# Tuning a nanobody against an AsnC family protein

The target was an AsnC family protein from Hyphomicrobiales, possibly just one domain of it, and the binder was a 114-residue nanobody.

Target sequence: MRAVFVQLQCQPGSTYQVADELFEREVASELYSTSGEYDLLMKIYIEPEVDIGKFINENVANVPGIVRSLTTLTFKAF

Starting nanobody: QVQLVESGGGLVQAEGSLRLSCLVSGDVSFGNYIGWYRQAPGKQREFVARIISRRTIDYADSVRGRFTISKDNSKKTLYLQMGSLQPEDTAVYYCRLLGEDEYWGQGTQVTVSS

Backbone model:
Amino acid sequence: MRAVFVQLQCQPGSTYQVADELFEREVASELYSTSGEYDLLMKIYIEPEVDIGKFINENVANVPGIVRSLTTLTFKAF
Amino acid sequence: QVQLVESGGGLVQAEGSLRLSCLVSGDVSFGNYIGWYRQAPGKQREFVARIISRRTIDYADSVRGRFTISKDNSKKTLYLQMGSLQPEDTAVYYCRLLGEDEYWGQGTQVTVSS
């Protein structure tokens, strides 16, 4: 099992619209609004054999309102 | 306490059809990364089909075109419609949910006679 975190910066005023779309797509296991440089933090559980780059491109990167994203892969949970 | 309960297995003749169900209960999200695996006697458990998001559904090559995975969020139930069944599909079929923990059902036996 692998957890992947995605931080999303959204266009001003569109954060909840982006969050609603991600919810409707059933992409995230957890989704939070955050302070700082990014507006949303998303946690996804996936298997190692899943192509994460393809998954992100097909399910996340094309959501209207996203300015940029940062994907963080994890290797071990303590 | 999270519980996954499979049902719908049984004995069926080759070329027949079955529909498996997996009811998910407990304090867990039913929204993403849920699927079916199977294990034939003497073999390792193998992937069958999974839903990763509303837009991403994967099938093992051996079942593509014959099996259809689906779910009903209101009933918290995952389905596997199996068609054109062959003896090599004989196995115990397991439901699996991947969240902060990994959850497995106890399995349902599918036996395909020639």

The target's site combined strand residues (S29, I44 to I46), helix residues (including R25, F55 and N59) and loops carrying M1, V27, V50 and the acidic E26, E47 and E49. Numbering runs sequentially along each chain and follows no antibody scheme.

Every structure and outcome here came from a prediction model, not from the bench. Each candidate was built on and compared with the incumbent, the best design up to that point. Substitutions were always in the nanobody.

## 1. Positions 33 and 98

This candidate combined Y to F at position 33 in CDR1 with L to G at position 98 in CDR3. Y33 had rested against the target's I46 and E47, and L98 against its M1 and E47.

The variant's predicted affinity fell below the incumbent's, so the starting design stayed. F33 additionally reached the target's M1, Y45 and V50, but G98 only grazed M1, and nanobody residues 32, 52 and 53 each lost a contact. Removing leucine's side chain may have cost more than phenylalanine gained, though neither change was tested alone.

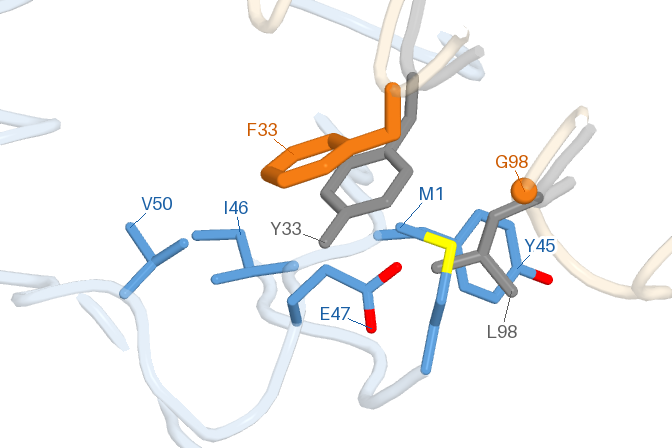
Substitutions at 33 (Y to F) and 98 (L to G), with old side chains gray, new ones orange, and target residues M1, Y45, I46, E47 and V50 blue. Only one of the repeated predictions is pictured each time, with dashes for its possible hydrogen bonds; the text counts only contacts that most of the models share.

## 2. Positions 96 and 100

Two CDR3 substitutions came together: R to L at position 96 and E to D at position 100. R96 had formed a salt bridge with the target's E47, while E100 lay against its Y45.

Binding rose, per the model, and this became the incumbent. L96 and D100 hardly contacted the target, but CDR1 settled differently. The nanobody's N32 traded a hydrogen bond to the target's V27 backbone for one to the Y45 backbone and gained contact with A28, while Y33 reached Y45. That reseating may have outweighed the lost salt bridge.

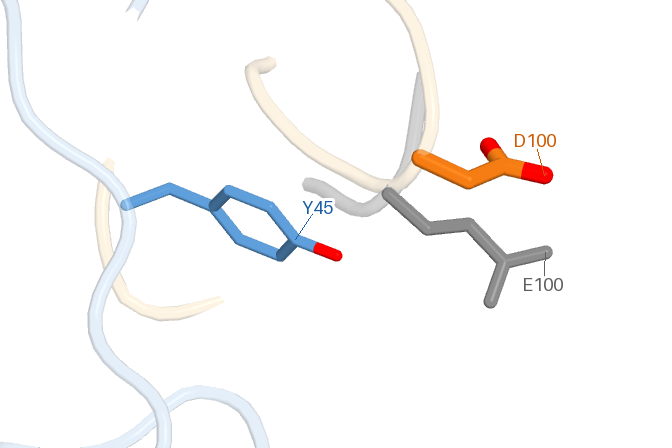
E to D at position 100, beside target Y45.

## 3. Positions 98 and 99

The substitutions were L to Y at position 98 and G to V at position 99. L98 now sat against the target's M1, Y45 and I46, and G99 skimmed M1 and Y45.

On this prediction, the pair made binding much weaker and was dropped. Y98 no longer reached I46, V99 added little, and CDR1 lost its recent gains. The ring may have fitted poorly, or valine may have restricted a backbone that needed glycine's flexibility.

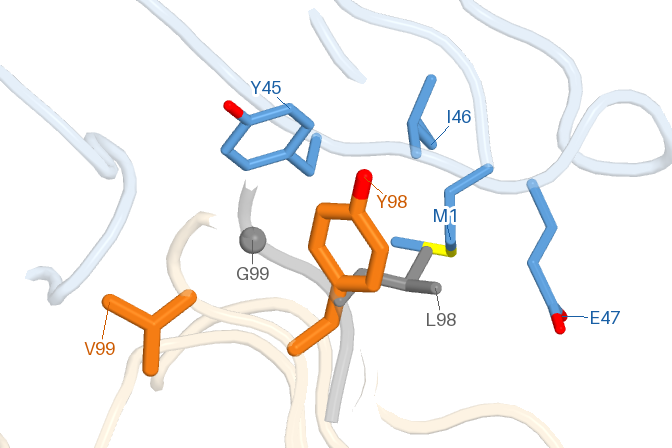
L to Y at 98 and G to V at 99, with target M1, Y45, I46 and E47.

## 4. Position 102

This was E to R at position 102 in CDR3. E102 had touched the target's M1 and, in the starting design, had sat near the like-charged E47.

The variant's computed affinity climbed above the incumbent's, and the substitution was carried forward. R102 kept the M1 contact and formed a salt bridge with E47. Placing a positive charge beside that acid probably explained the gain, despite lost contacts between nanobody Y33 and target Y45, and between nanobody R54 and target E24.

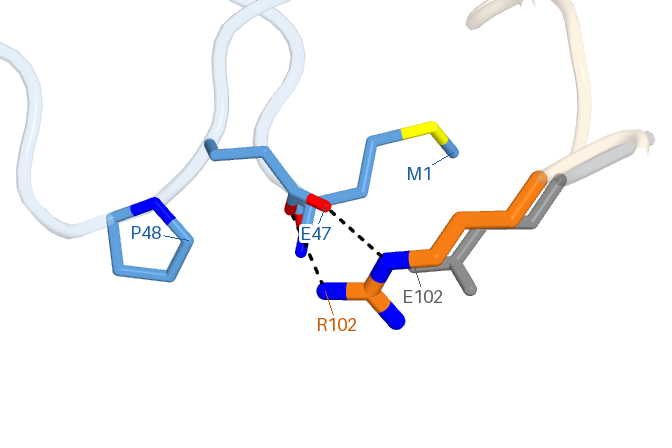
E to R at position 102, near target M1, E47 and P48.

## 5. Positions 96 and 101

L to F at position 96 was paired with D to Y at position 101. Both old residues were peripheral, L96 brushing the target's E47 and D101 its M1.

Modelled binding dropped, and neither was kept. The two rings made only the same faint contacts. Nanobody N32 gained a hydrogen bond to target S29 but left I44, and nanobody R50 lay less closely against E49. The extra bulk may have nudged the interface without adding useful contact.

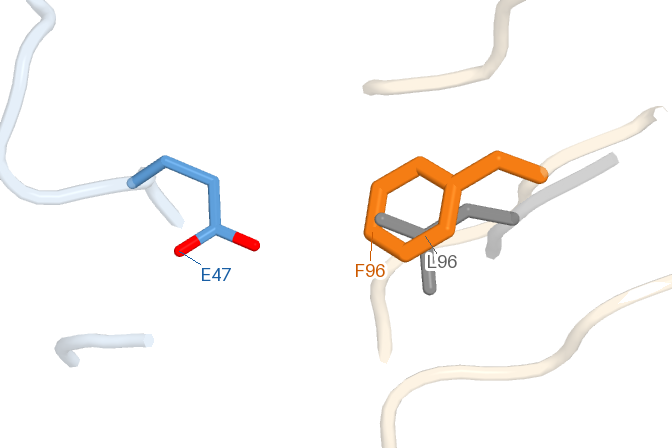
L to F at position 96, beside target E47.

## 6. Position 33

The substitution was Y to R at position 33, where the ring had leaned on the target's I46 and E47.

The prediction was for much weaker binding, so tyrosine stayed. The model could not place this variant reliably, leaving no contacts to interpret. A nearby acid was apparently not enough to favor arginine, perhaps because I46 needed a broad, largely nonpolar partner.

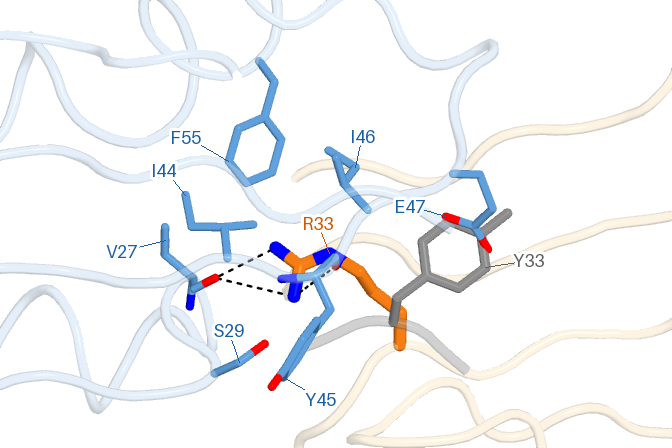
Y to R at position 33, with target residues including Y45, I46 and E47.

## 7. Position 50

This candidate carried R to Q at position 50 in CDR2. R50 had lain along the target's E49 and formed a salt bridge with it.

Predicted affinity sank far below the incumbent's, and R50 was retained. Q50 lost E49 and only grazed the target's V50, while nanobody N32 left I44. The shorter, neutral side chain likely could replace neither arginine's charge nor its close fit.

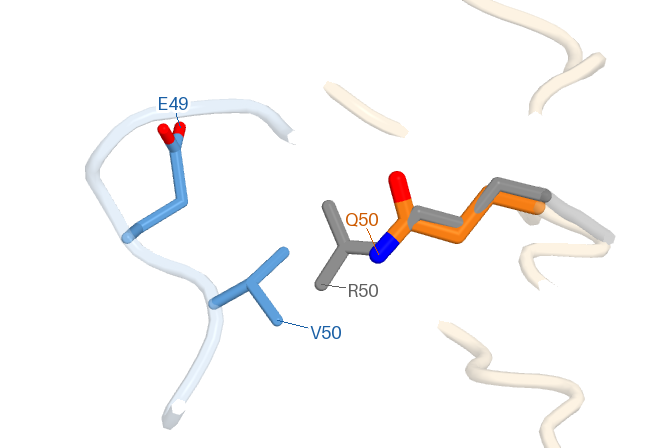
R to Q at position 50, near target E49 and V50.

## 8. Position 53

The change was S to Q at position 53 in CDR2. S53 had nestled against the target's V27 and F55 and hydrogen-bonded to its N59.

Binding fell sharply, per the model, and serine stayed. No trustworthy arrangement of the complex emerged. A plausible reading is that a space suited to serine could not hold the much longer glutamine.

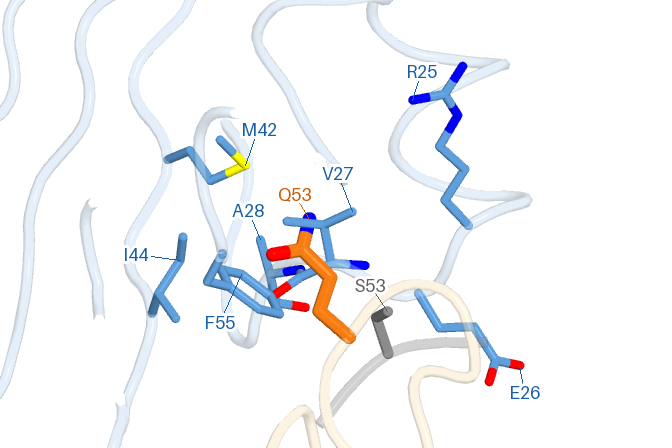
S to Q at position 53, with the variant overlaid on the earlier design's pose near target V27, I44 and F55.

## 9. Position 50

Here the substitution was R to K at position 50, exchanging the arginine that lay against and paired with the target's E49 for another positive residue.

On this prediction, lysine made binding much weaker and was set aside. K50 kept the salt bridge but lost the close packing, and nanobody N32 shifted from the target's A28, I44 and Y45 toward V27 and S29. Together with the glutamine result, this suggested that arginine's reach and flat guanidinium group mattered beyond charge.

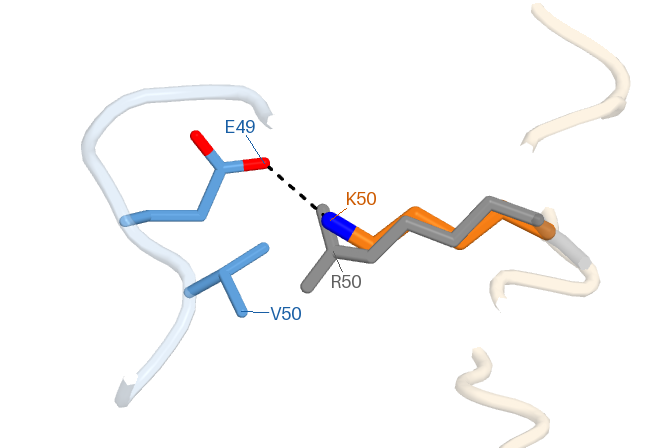
R to K at position 50, near target E49 and V50.

## 10. Position 32

This was N to W at position 32 in CDR1. N32 had touched the target's A28, S29 and I44 and hydrogen-bonded to the Y45 backbone.

The variant's modelled affinity landed far below the incumbent's, so N32 remained. W32 contacted only S29. The large ring probably could not tuck in where the small amide had, and the backbone hydrogen bond disappeared.

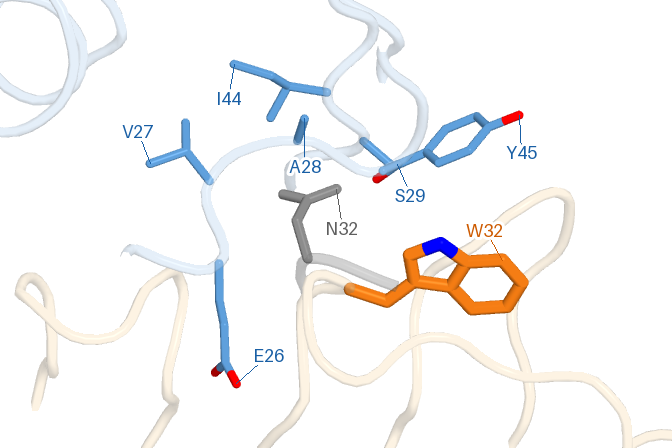
N to W at position 32, with target residues including A28, S29, I44 and Y45.

## 11. Positions 100 and 102

D to E at position 100 and R to E at position 102 restored two starting residues. D100 had skimmed the target's M1 and Y45, while R102 touched M1 and paired with E47.

Computed binding dropped, and the incumbent stood. E100 remained peripheral, E102 put a negative charge beside E47, and nanobody R50 loosened against E49. Repulsion at 102 was the likelier cause, consistent with candidate 4, though position 100 may have contributed.

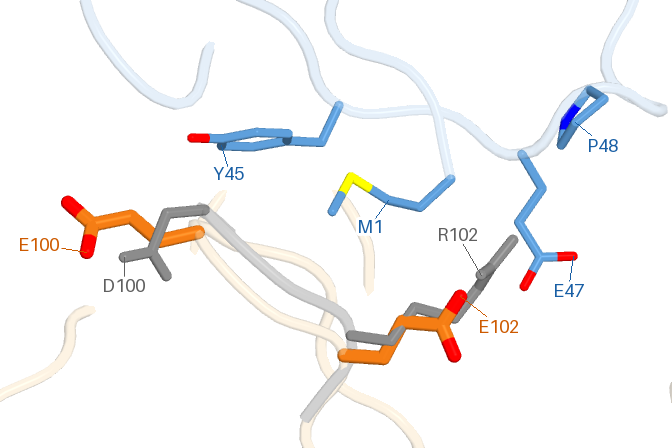
D to E at 100 and R to E at 102, with target M1, Y45, E47 and P48.

## 12. Position 56

The substitution was T to N at position 56 in CDR2. T56 had rested on the target's F55 and hydrogen-bonded to its N59.

Binding was predicted to be much weaker, and threonine was kept. N56 held on to N59 and added a hydrogen bond to the target's E58, but lost F55. Threonine's methyl group against that ring was probably worth more than another polar contact.

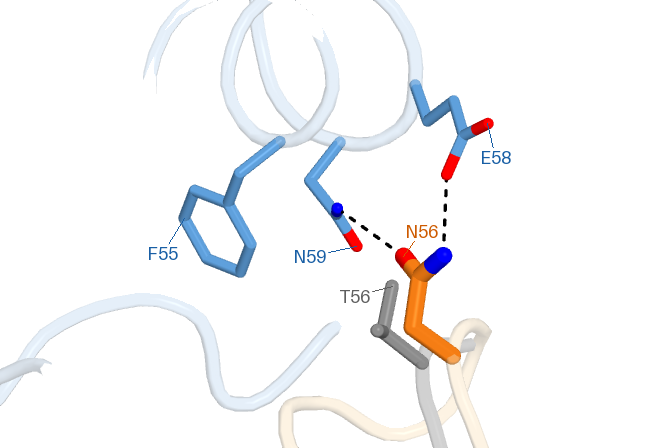
T to N at position 56, with target F55, E58 and N59.

## 13. Positions 98 and 102

This candidate paired L to I at position 98 with R to K at position 102. L98 had contacted the target's M1, Y45, I46 and E47, and R102 its M1 and E47.

Predicted affinity ended far below the incumbent's, and both were discarded. K102 preserved the salt bridge, and nanobody Y37 gained a hydrogen bond to E47. However, I98 missed I46, and nanobody N32 lost the target's A28, I44 and Y45. Isoleucine's earlier branching may have disturbed the fit, but lysine could not be excluded.

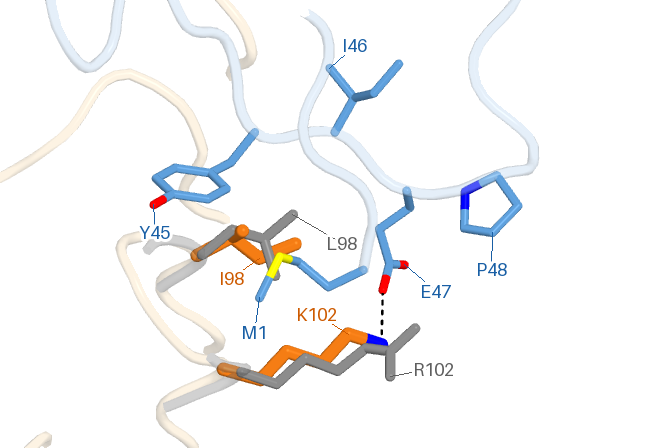
L to I at 98 and R to K at 102, with target M1 and Y45 to P48.

## 14. Position 98

L to W at position 98 was tried alone, replacing the leucine that spanned the target's M1 and Y45 to E47.

Binding dropped steeply, per the model, so L98 stayed. The variant had no dependable docked position. Tryptophan was probably too large, in keeping with the idea that this spot selected for shape as well as hydrophobicity.

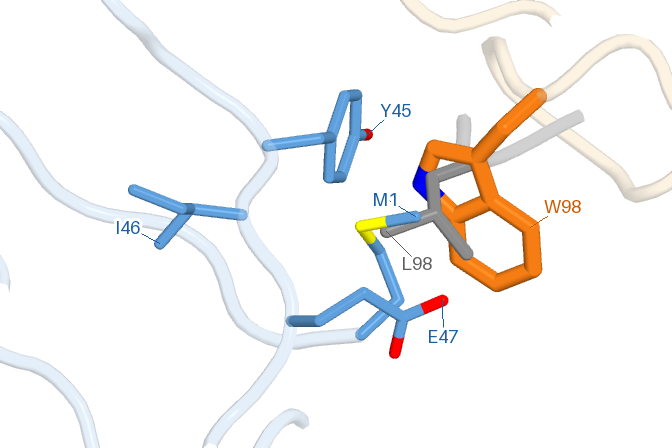
L to W at position 98, with target M1, Y45, I46 and E47.

## 15. Positions 98 and 100

L to I at position 98 was combined with D to L at position 100. L98 had touched the target's M1 and Y45 to E47, whereas D100 only brushed M1 and Y45.

On this prediction, binding became much weaker, and the incumbent held. L100 stayed marginal, I98 again missed I46, and nanobody N32 lost the target's A28 and I44. The repeated pattern pointed toward isoleucine, although it was never tested alone.

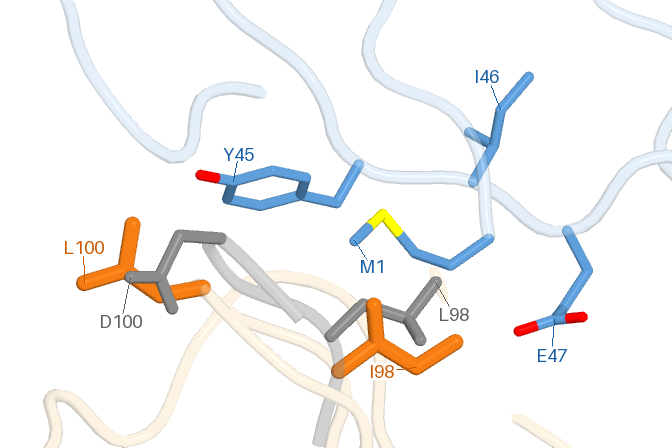
L to I at 98 and D to L at 100, with target M1, Y45, I46 and E47.

## 16. Positions 96 and 100

L to R at position 96 and D to E at position 100 reversed candidate 2 while keeping R102. L96 had grazed the target's E47, and D100 its M1 and Y45.

Expected affinity fell far below the incumbent's, and the reversal was dropped. The model found no convincing pose, so contacts could not explain the result. Since the starting design had accommodated both residues, one guess is that R96 and R102 crowded or repelled each other near E47.

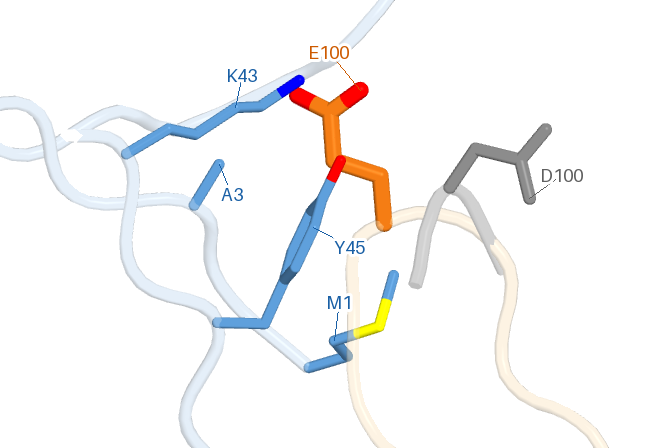
D to E at position 100, with the variant overlaid on the earlier design's pose near target M1, A3, K43 and Y45.

## The resulting design

Candidate 4 was the overall best, carrying R to L at position 96, E to D at position 100 and E to R at position 102. It was predicted to bind better than the start, with moderate confidence in the interface.

Final nanobody: QVQLVESGGGLVQAEGSLRLSCLVSGDVSFGNYIGWYRQAPGKQREFVARIISRRTIDYADSVRGRFTISKDNSKKTLYLQMGSLQPEDTAVYYCLLLGDDRYWGQGTQVTVSS

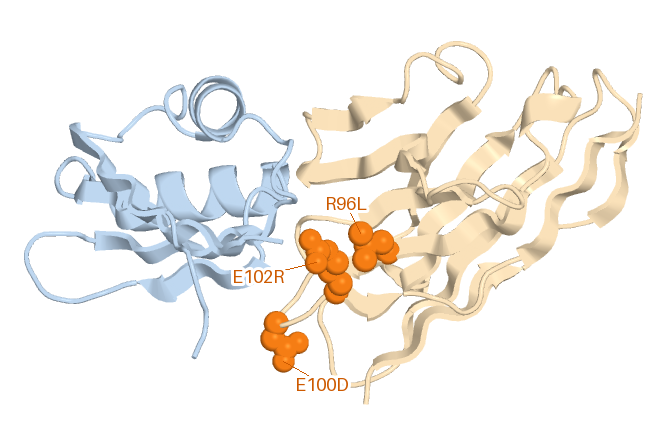
The whole final complex, with the target pale blue, the nanobody pale orange and side chains that differ from the start as orange spheres.

## What this target wants from a binder

The predictions favored arginine at nanobody positions 50 and 102, facing the target's E49 and E47. Around the target's I46, they favored tyrosine at 33 and leucine at 98. Compact polar residues suited the snug spots: asparagine at 32 against the Y45 backbone, and serine at 53 and threonine at 56 against F55 and N59. Nanobody I52 also met V50 and F55, and R54, K71 and N73 engaged E26, but these were never varied.

Leucine at 96 and aspartate at 100 were favored as a pair, despite little direct contact. The predictions argued against bulk at 32, 53 and 98, an acid at 102, and giving up the F55 contact for an extra hydrogen bond. They also discouraged choosing by charge alone: lysine at 50 and arginine at 33 both fared far worse in the model, even with a target glutamate close by.